The target was the small subunit of exodeoxyribonuclease 7, from the Terrabacteria group.

Target sequence: MKEKENNLEQSFLELNEIIKKLESEDVSLEDSFSLYQEGVKLLKSCNDSIDRVEKQLIVLGESKEAYNE

Starting minibinder sequence: SLVIVEALIEPVEALIEKAERLKKSYEEIAEKAKSKVVREIAEKYAEGLEEIVEKLEDALGKLEEIAGKKRRERREVEEEEEEEEEEEEKKKRR

Modelled complex:
Amino acid sequence: MKEKENNLEQSFLELNEIIKKLESEDVSLEDSFSLYQEGVKLLKSCNDSIDRVEKQLIVLGESKEAYNE
Amino acid sequence: SLVIVEALIEPVEALIEKAERLKKSYEEIAEKAKSKVVREIAEKYAEGLEEIVEKLEDALGKLEEIAGKKRRERREVEEEEEEEEEEEEKKKRR
């Protein structure tokens, strides 16, 4: 059993919970805005993870061993 | 609530597009790489990005389904309000 990490898998689980809560009709305006802010934060975390993978692409592209002339 | 759901759709779509573009870049590196190690790394990143796209597409589908449901519910309320206004007007004319 692996410990939870703040990684993409956890972010997707939390995003799905936020979506489920937004489906509810009893959500107040204040709670709806709080859920939106949480959702944006999770999407930013996903974007940061993708950016880290993009940085690896740049590093890999700078390696002359990777290039095909 | 409908506004909030709709506000989350565009950021999810943007992330999907970004991940797909990056996946394609890694696939091109894997095709052209002379080094076996570089090819394997690029293939692993492309596979991971595909998994991210699949999860984001699942979330997008759920958001779109909820938005559609809430739009229909809003229309039903608007129709009920129009019926009440017509009944009030009829009472005023009598």

The structures and binding outcomes that follow were all predicted, with no measured affinities behind them.

We begin with tyrosine in place of the binder's Leu8, valine in place of Leu15 and valine in place of Tyr45. This variant ranked far worse than its parent, the starting design. Leu8 had rested against the target's Tyr36 and Gly39, Leu15 against Leu43 and Asn47, and Tyr45 against Val53 and Gln56. The variant could not be placed reliably on the target, and no single replacement could be blamed.

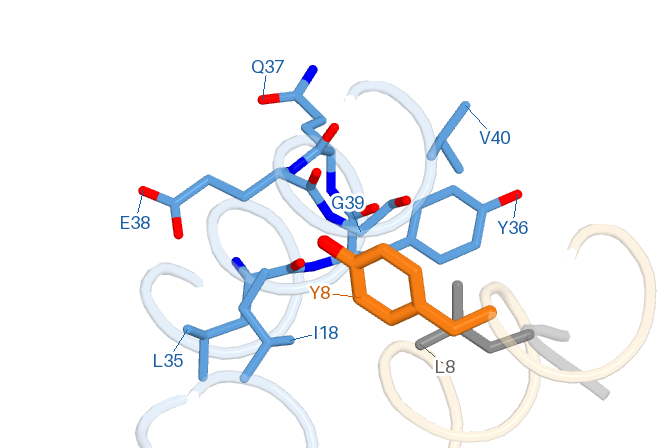
Tyrosine in place of Leu8, laid onto the parent's pose near the target's Tyr36 and Gly39, with the old side chain gray, the new one orange and target residues blue. Here and below, any dashes link polar atoms that lie close in one sampled model; the text follows the consensus of the predictions, so the two can differ.

Next came arginine in place of both Lys18 and Tyr26, with leucine in place of Lys55. The result scored far below the parent. Lys18 had made polar contacts with the target's Asn47 and Asp51, Tyr26 had hydrogen-bonded to the backbone at Val53 and Leu57, and Lys55 had leaned on Phe12. No dependable pose emerged to show which change mattered.

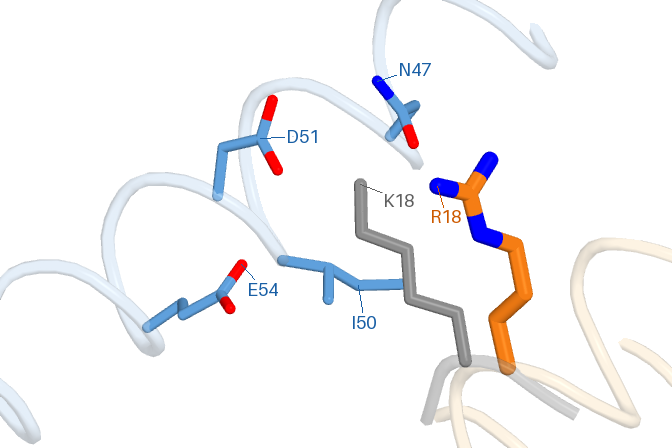
Arginine in place of Lys18, laid onto the parent's pose near the target's Asn47, Ile50 and Asp51.

Asparagine in place of Lys18, on its own, was expected to give a much weaker binder. From the first helix, the lysine had hydrogen-bonded to the target's Asn47, packed against Ile50 and formed a salt bridge with Asp51. Asparagine is shorter and uncharged, so it probably could not do all those jobs, and the binding pose became uncertain.

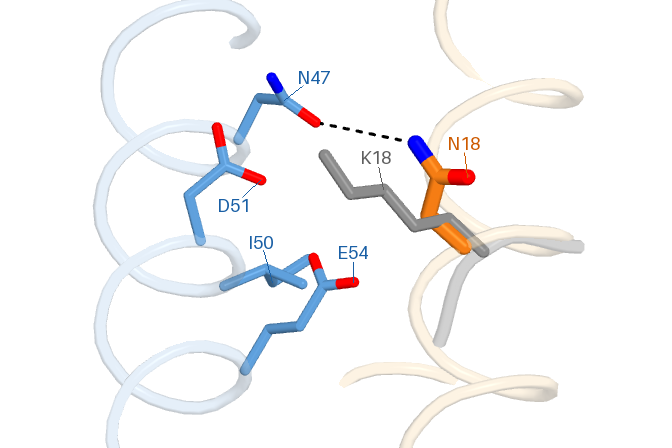
Asparagine in place of Lys18, with the target's Asn47, Ile50 and Asp51.

With arginine in place of Leu15, isoleucine in place of Leu56 and alanine in place of Lys69, the design underperformed badly in silico. Leu56 had touched the target's Phe12, while Lys69 only grazed Glu23. A charge at position 15, beside the target's hydrophobic Leu43, was a plausible problem, but the variant neither isolated it nor yielded a trustworthy pose.

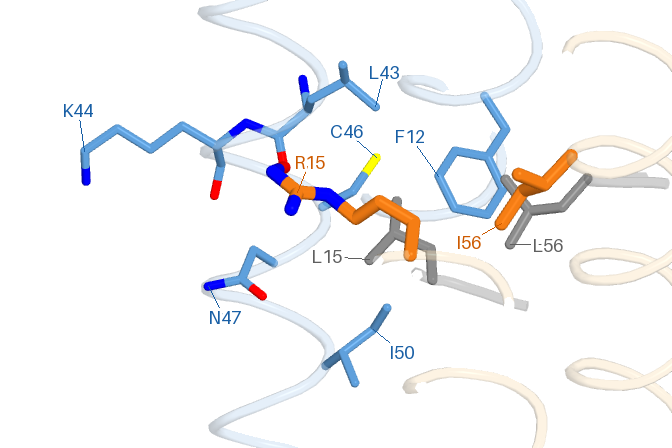
Arginine in place of Leu15 and isoleucine in place of Leu56, with the target's Phe12, Leu43 and Asn47.

Methionine in place of Lys55 ranked about level with the parent. Both side chains lay against the target's Phe12, suggesting that this contact needed a long, flexible chain more than a charge.

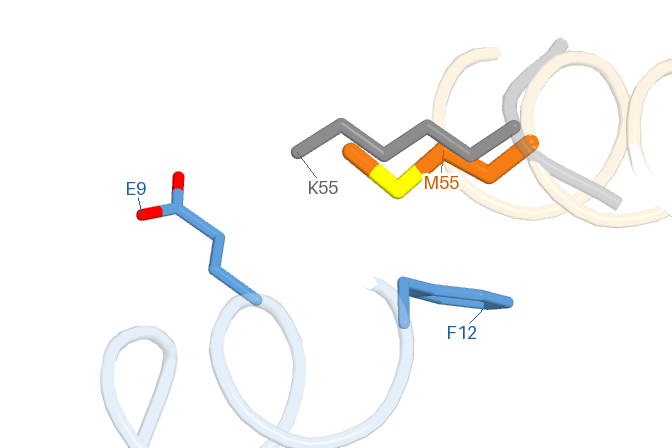
Methionine in place of Lys55, with the target's Glu9 and Phe12.

Tryptophan in place of Tyr45 scored below the parent. The tyrosine, on the second helix, had fitted against the target's Val53 and Gln56. The larger ring system may have suited that space poorly, though the new pose was too uncertain to tell.

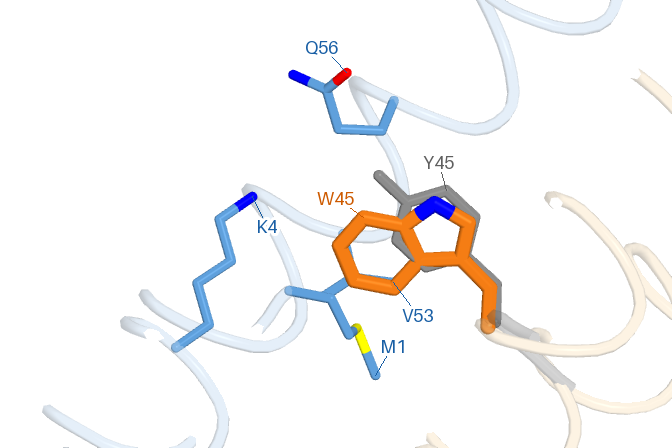
Tryptophan in place of Tyr45, with the target's Val53 and Gln56.

Putting tyrosine in place of Ala59 made the design rank far worse. The alanine had only brushed the target's Leu15, Asn16 and Ile19, and the variant had no convincing pose. Light contact need not mean spare room, and the ring probably crowded the target's helix.

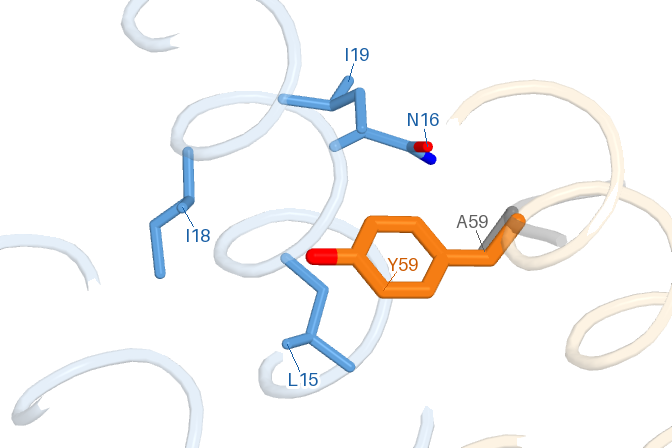
Tyrosine in place of Ala59, with the target's Leu15, Asn16 and Ile19.

Alanine in place of Tyr26 outperformed the parent in silico. It kept contact with the target's Leu57 but gave up the packing on Val53 and the backbone hydrogen bonds. Elsewhere, the binder's Leu22 and Ile52 reached the target's Ile50, and Tyr45 reached Leu57. Removing the ring perhaps let the helices settle together more snugly, which would also fit the earlier failure involving bulky arginine here. This variant became the parent.

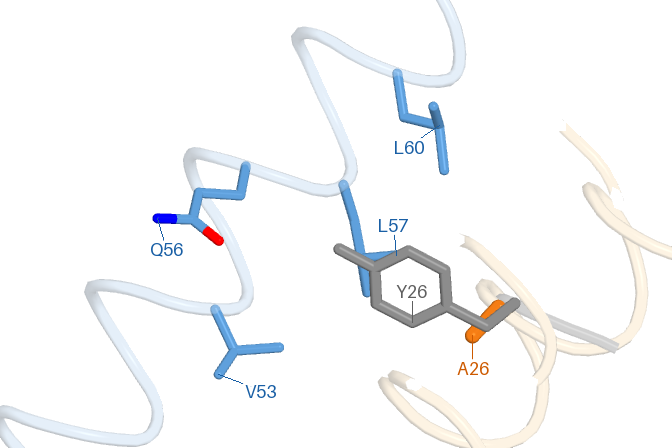
Alanine in place of Tyr26, with the target's Val53 and Leu57.

Alanine in place of Leu56 then scored on a par with the new parent. Even the small side chain touched the target's Phe12. The binder's Leu15 traded Leu43 for Ile50, and its Arg21 gained a salt bridge to Glu54, so small adjustments may have offset the lost bulk. The leucine stayed.

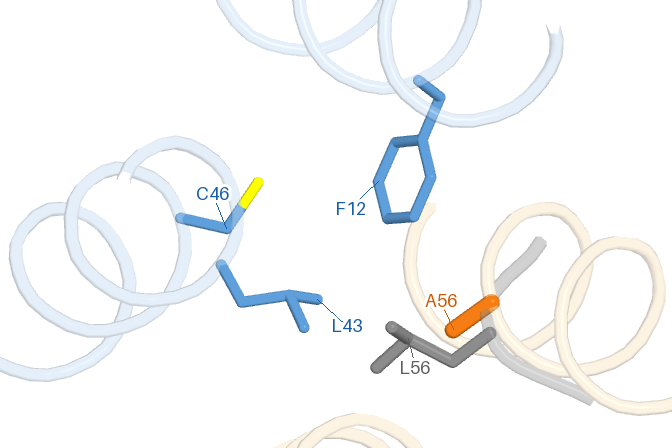
Alanine in place of Leu56, with the target's Phe12, Leu43 and Cys46.

At the binder's amino terminus, alanine in place of Ser1 was expected to make a weaker binder. Either residue only skimmed the target's Leu22 and Ser32. The binder's Ile52 lost Ile50 while its Tyr45 picked up the target's Met1, but these distant shifts offered no clear explanation.

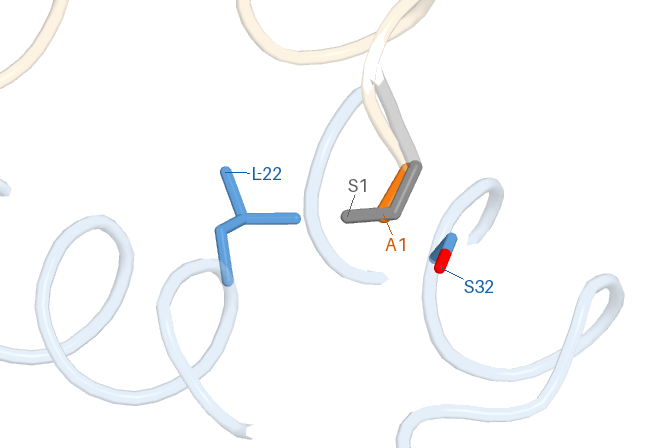
Alanine in place of Ser1, with the target's Leu22 and Ser32.

Another variant combined alanine in place of Leu15, arginine in place of Leu49 and phenylalanine in place of Leu63. It ranked far worse, and its position on the target was unresolved. These leucines had covered the target's Leu43, Cys46 and Asn47 from position 15, Val53 from 49, and Ile19 from 63. Shrinking, charging or enlarging a hydrophobic side chain could each have done harm. Every variant that altered Leu15 had failed, though always with other replacements present.

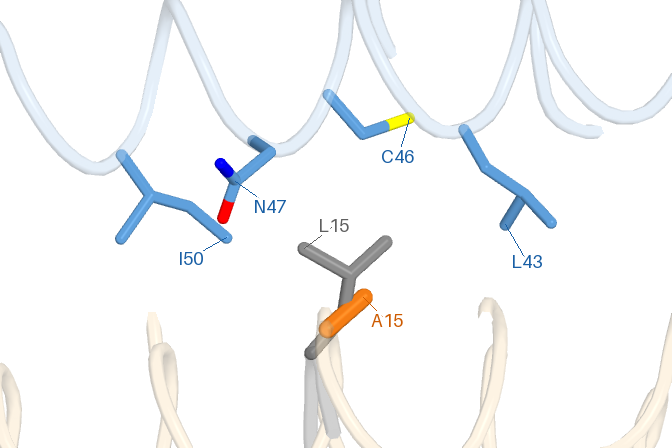
Alanine in place of Leu15, with the target's Leu43, Cys46 and Asn47.

Alanine in place of Ile4, isoleucine in place of Val38 and tyrosine in place of Gly48 together scored above the parent. Ala4 kept the target's Leu22 and Ser32 but let go of Tyr36, and Ile38 met Leu60 as the valine had. Where glycine had made no lasting contact, Tyr48 lay against the target's Leu8 and Val53. The binder's Leu56 also reached Cys46, and Lys70 packed against Glu23 and hydrogen-bonded to its backbone. Filling a gap with an aromatic ring was an appealing explanation, but the credit belonged to the set, which was carried forward whole in the new parent.

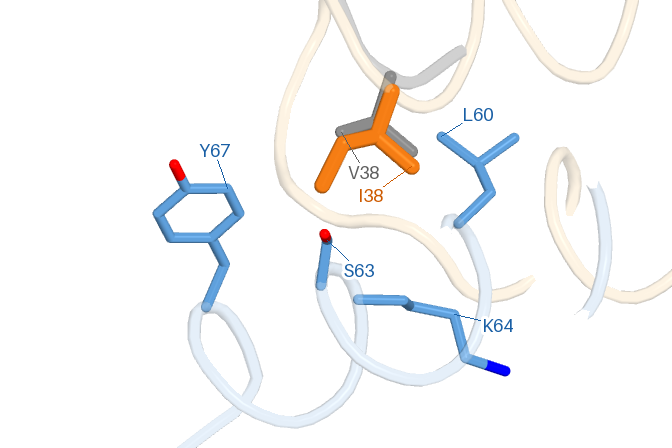
Isoleucine in place of Val38, with the target's Leu60, Ser63, Lys64 and Tyr67.

Valine in place of Ile66 left the ranking essentially unchanged. The shorter side chain kept the target's Glu23 but lost Ile19. The binder's Lys62 took up contact with Ile19, and Lys69 formed a salt bridge with Glu23, possibly making up the difference. Isoleucine was retained.

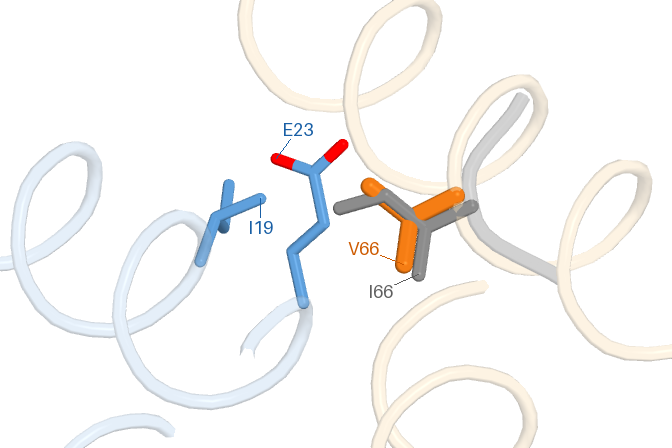
Valine in place of Ile66, with the target's Ile19 and Glu23.

With arginine in place of Glu20, glycine in place of Glu81 and alanine in place of Glu85, the variant scored about the same as the parent. None of these positions touched the target steadily before or after, which probably explained why the shift in charge mattered so little.

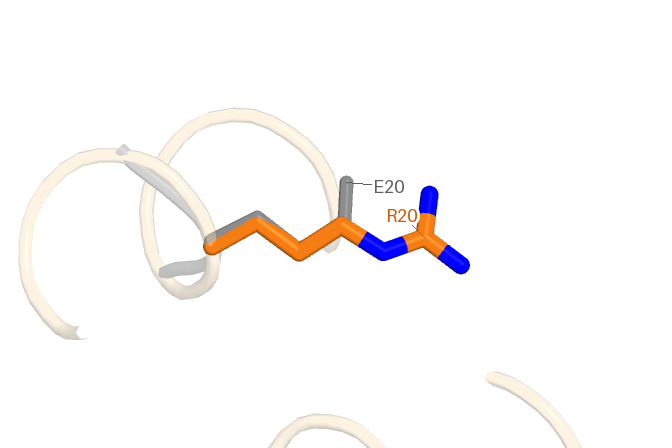
Arginine in place of Glu20, with no target residue near enough to draw.

Arginine in place of both Leu22 and Val37, along with methionine in place of Lys55, also ranked alongside the parent. Arg22 lost the target's Leu57 but added a salt bridge to its contact with Glu54, and the previously idle position 37 paired with Glu65. Met55 kept Phe12 while giving up the salt bridge that the parent's lysine made with Glu9. Elsewhere, the binder's Ser35 hydrogen-bonded to Glu65, and its Ala19 and Leu49 reached Ile50. Gains and losses may have cancelled, and the parent stood.

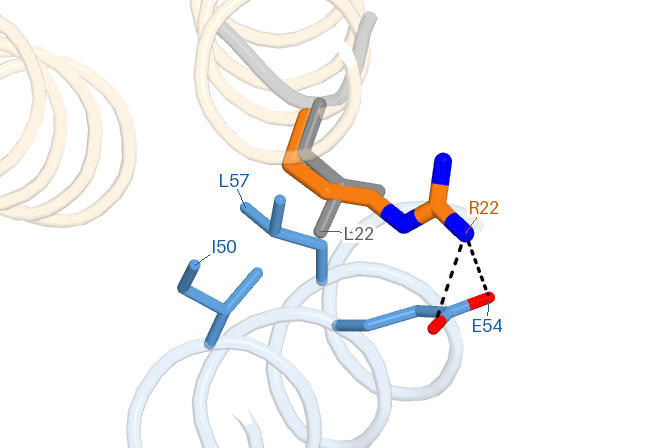
Arginine in place of Leu22, with the target's Ile50, Glu54 and Leu57.

Tried alone, arginine in place of Leu22 was expected to be neither a stronger nor a weaker binder. Again it exchanged the target's Leu57 for a salt bridge with Glu54. The binder's Ala19 and Leu49 met Ile50, and Tyr45 met Leu60. This position apparently accepted either hydrophobic packing or a charge pair.

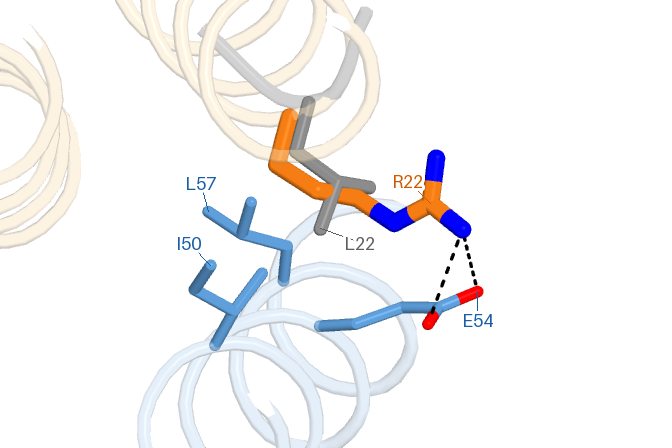
Arginine alone in place of Leu22, with the target's Ile50, Glu54 and Leu57.

The best design overall therefore carried Ala4, Ala26, Ile38 and Tyr48. It ranked far better than the start, with a confidently predicted interface.

Final sequence: SLVAVEALIEPVEALIEKAERLKKSAEEIAEKAKSKVIREIAEKYAEYLEEIVEKLEDALGKLEEIAGKKRRERREVEEEEEEEEEEEEKKKRR

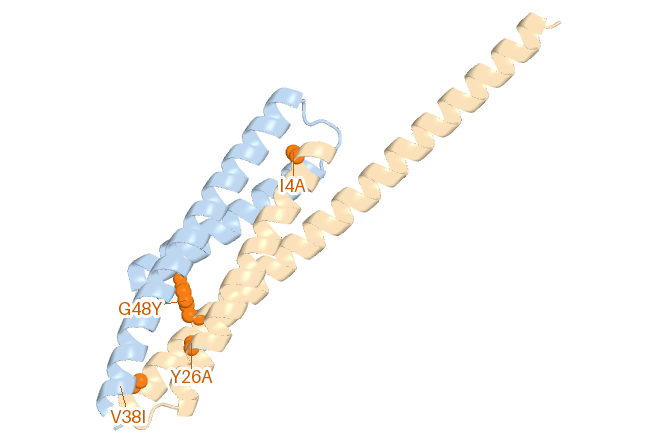
The final complex, with the target pale blue, the binder pale orange and the side chains that differ from the start as orange spheres.

So what did this target want? The predictions favored a largely hydrophobic face spread over both binder helices. On the first, Leu8 met the target's Tyr36 and Gly39, Val12 and Leu15 covered Leu43, and Ile29 met Leu57 and Leu60. On the second, Ile38 met Leu60, Tyr45, Tyr48 and Leu49 gathered around Val53, Leu56 touched Phe12, and Leu63 and Ile66 covered Ile19. The best-supported polar requirement was a long, positive side chain at binder position 18, where lysine reached the target's Asn47 and Asp51.

The predictions also favored alanine at 26 and 59, serine at 1 and tyrosine at 45, while leaving some freedom at 22, 55, 56 and 66. They argued against bulk at 26 or 59, tryptophan at 45, a short neutral residue at 18 and, more tentatively, disturbing Leu15. Extra salt bridges brought no clear predicted gain, and how well the helices fitted together seemed to count for more.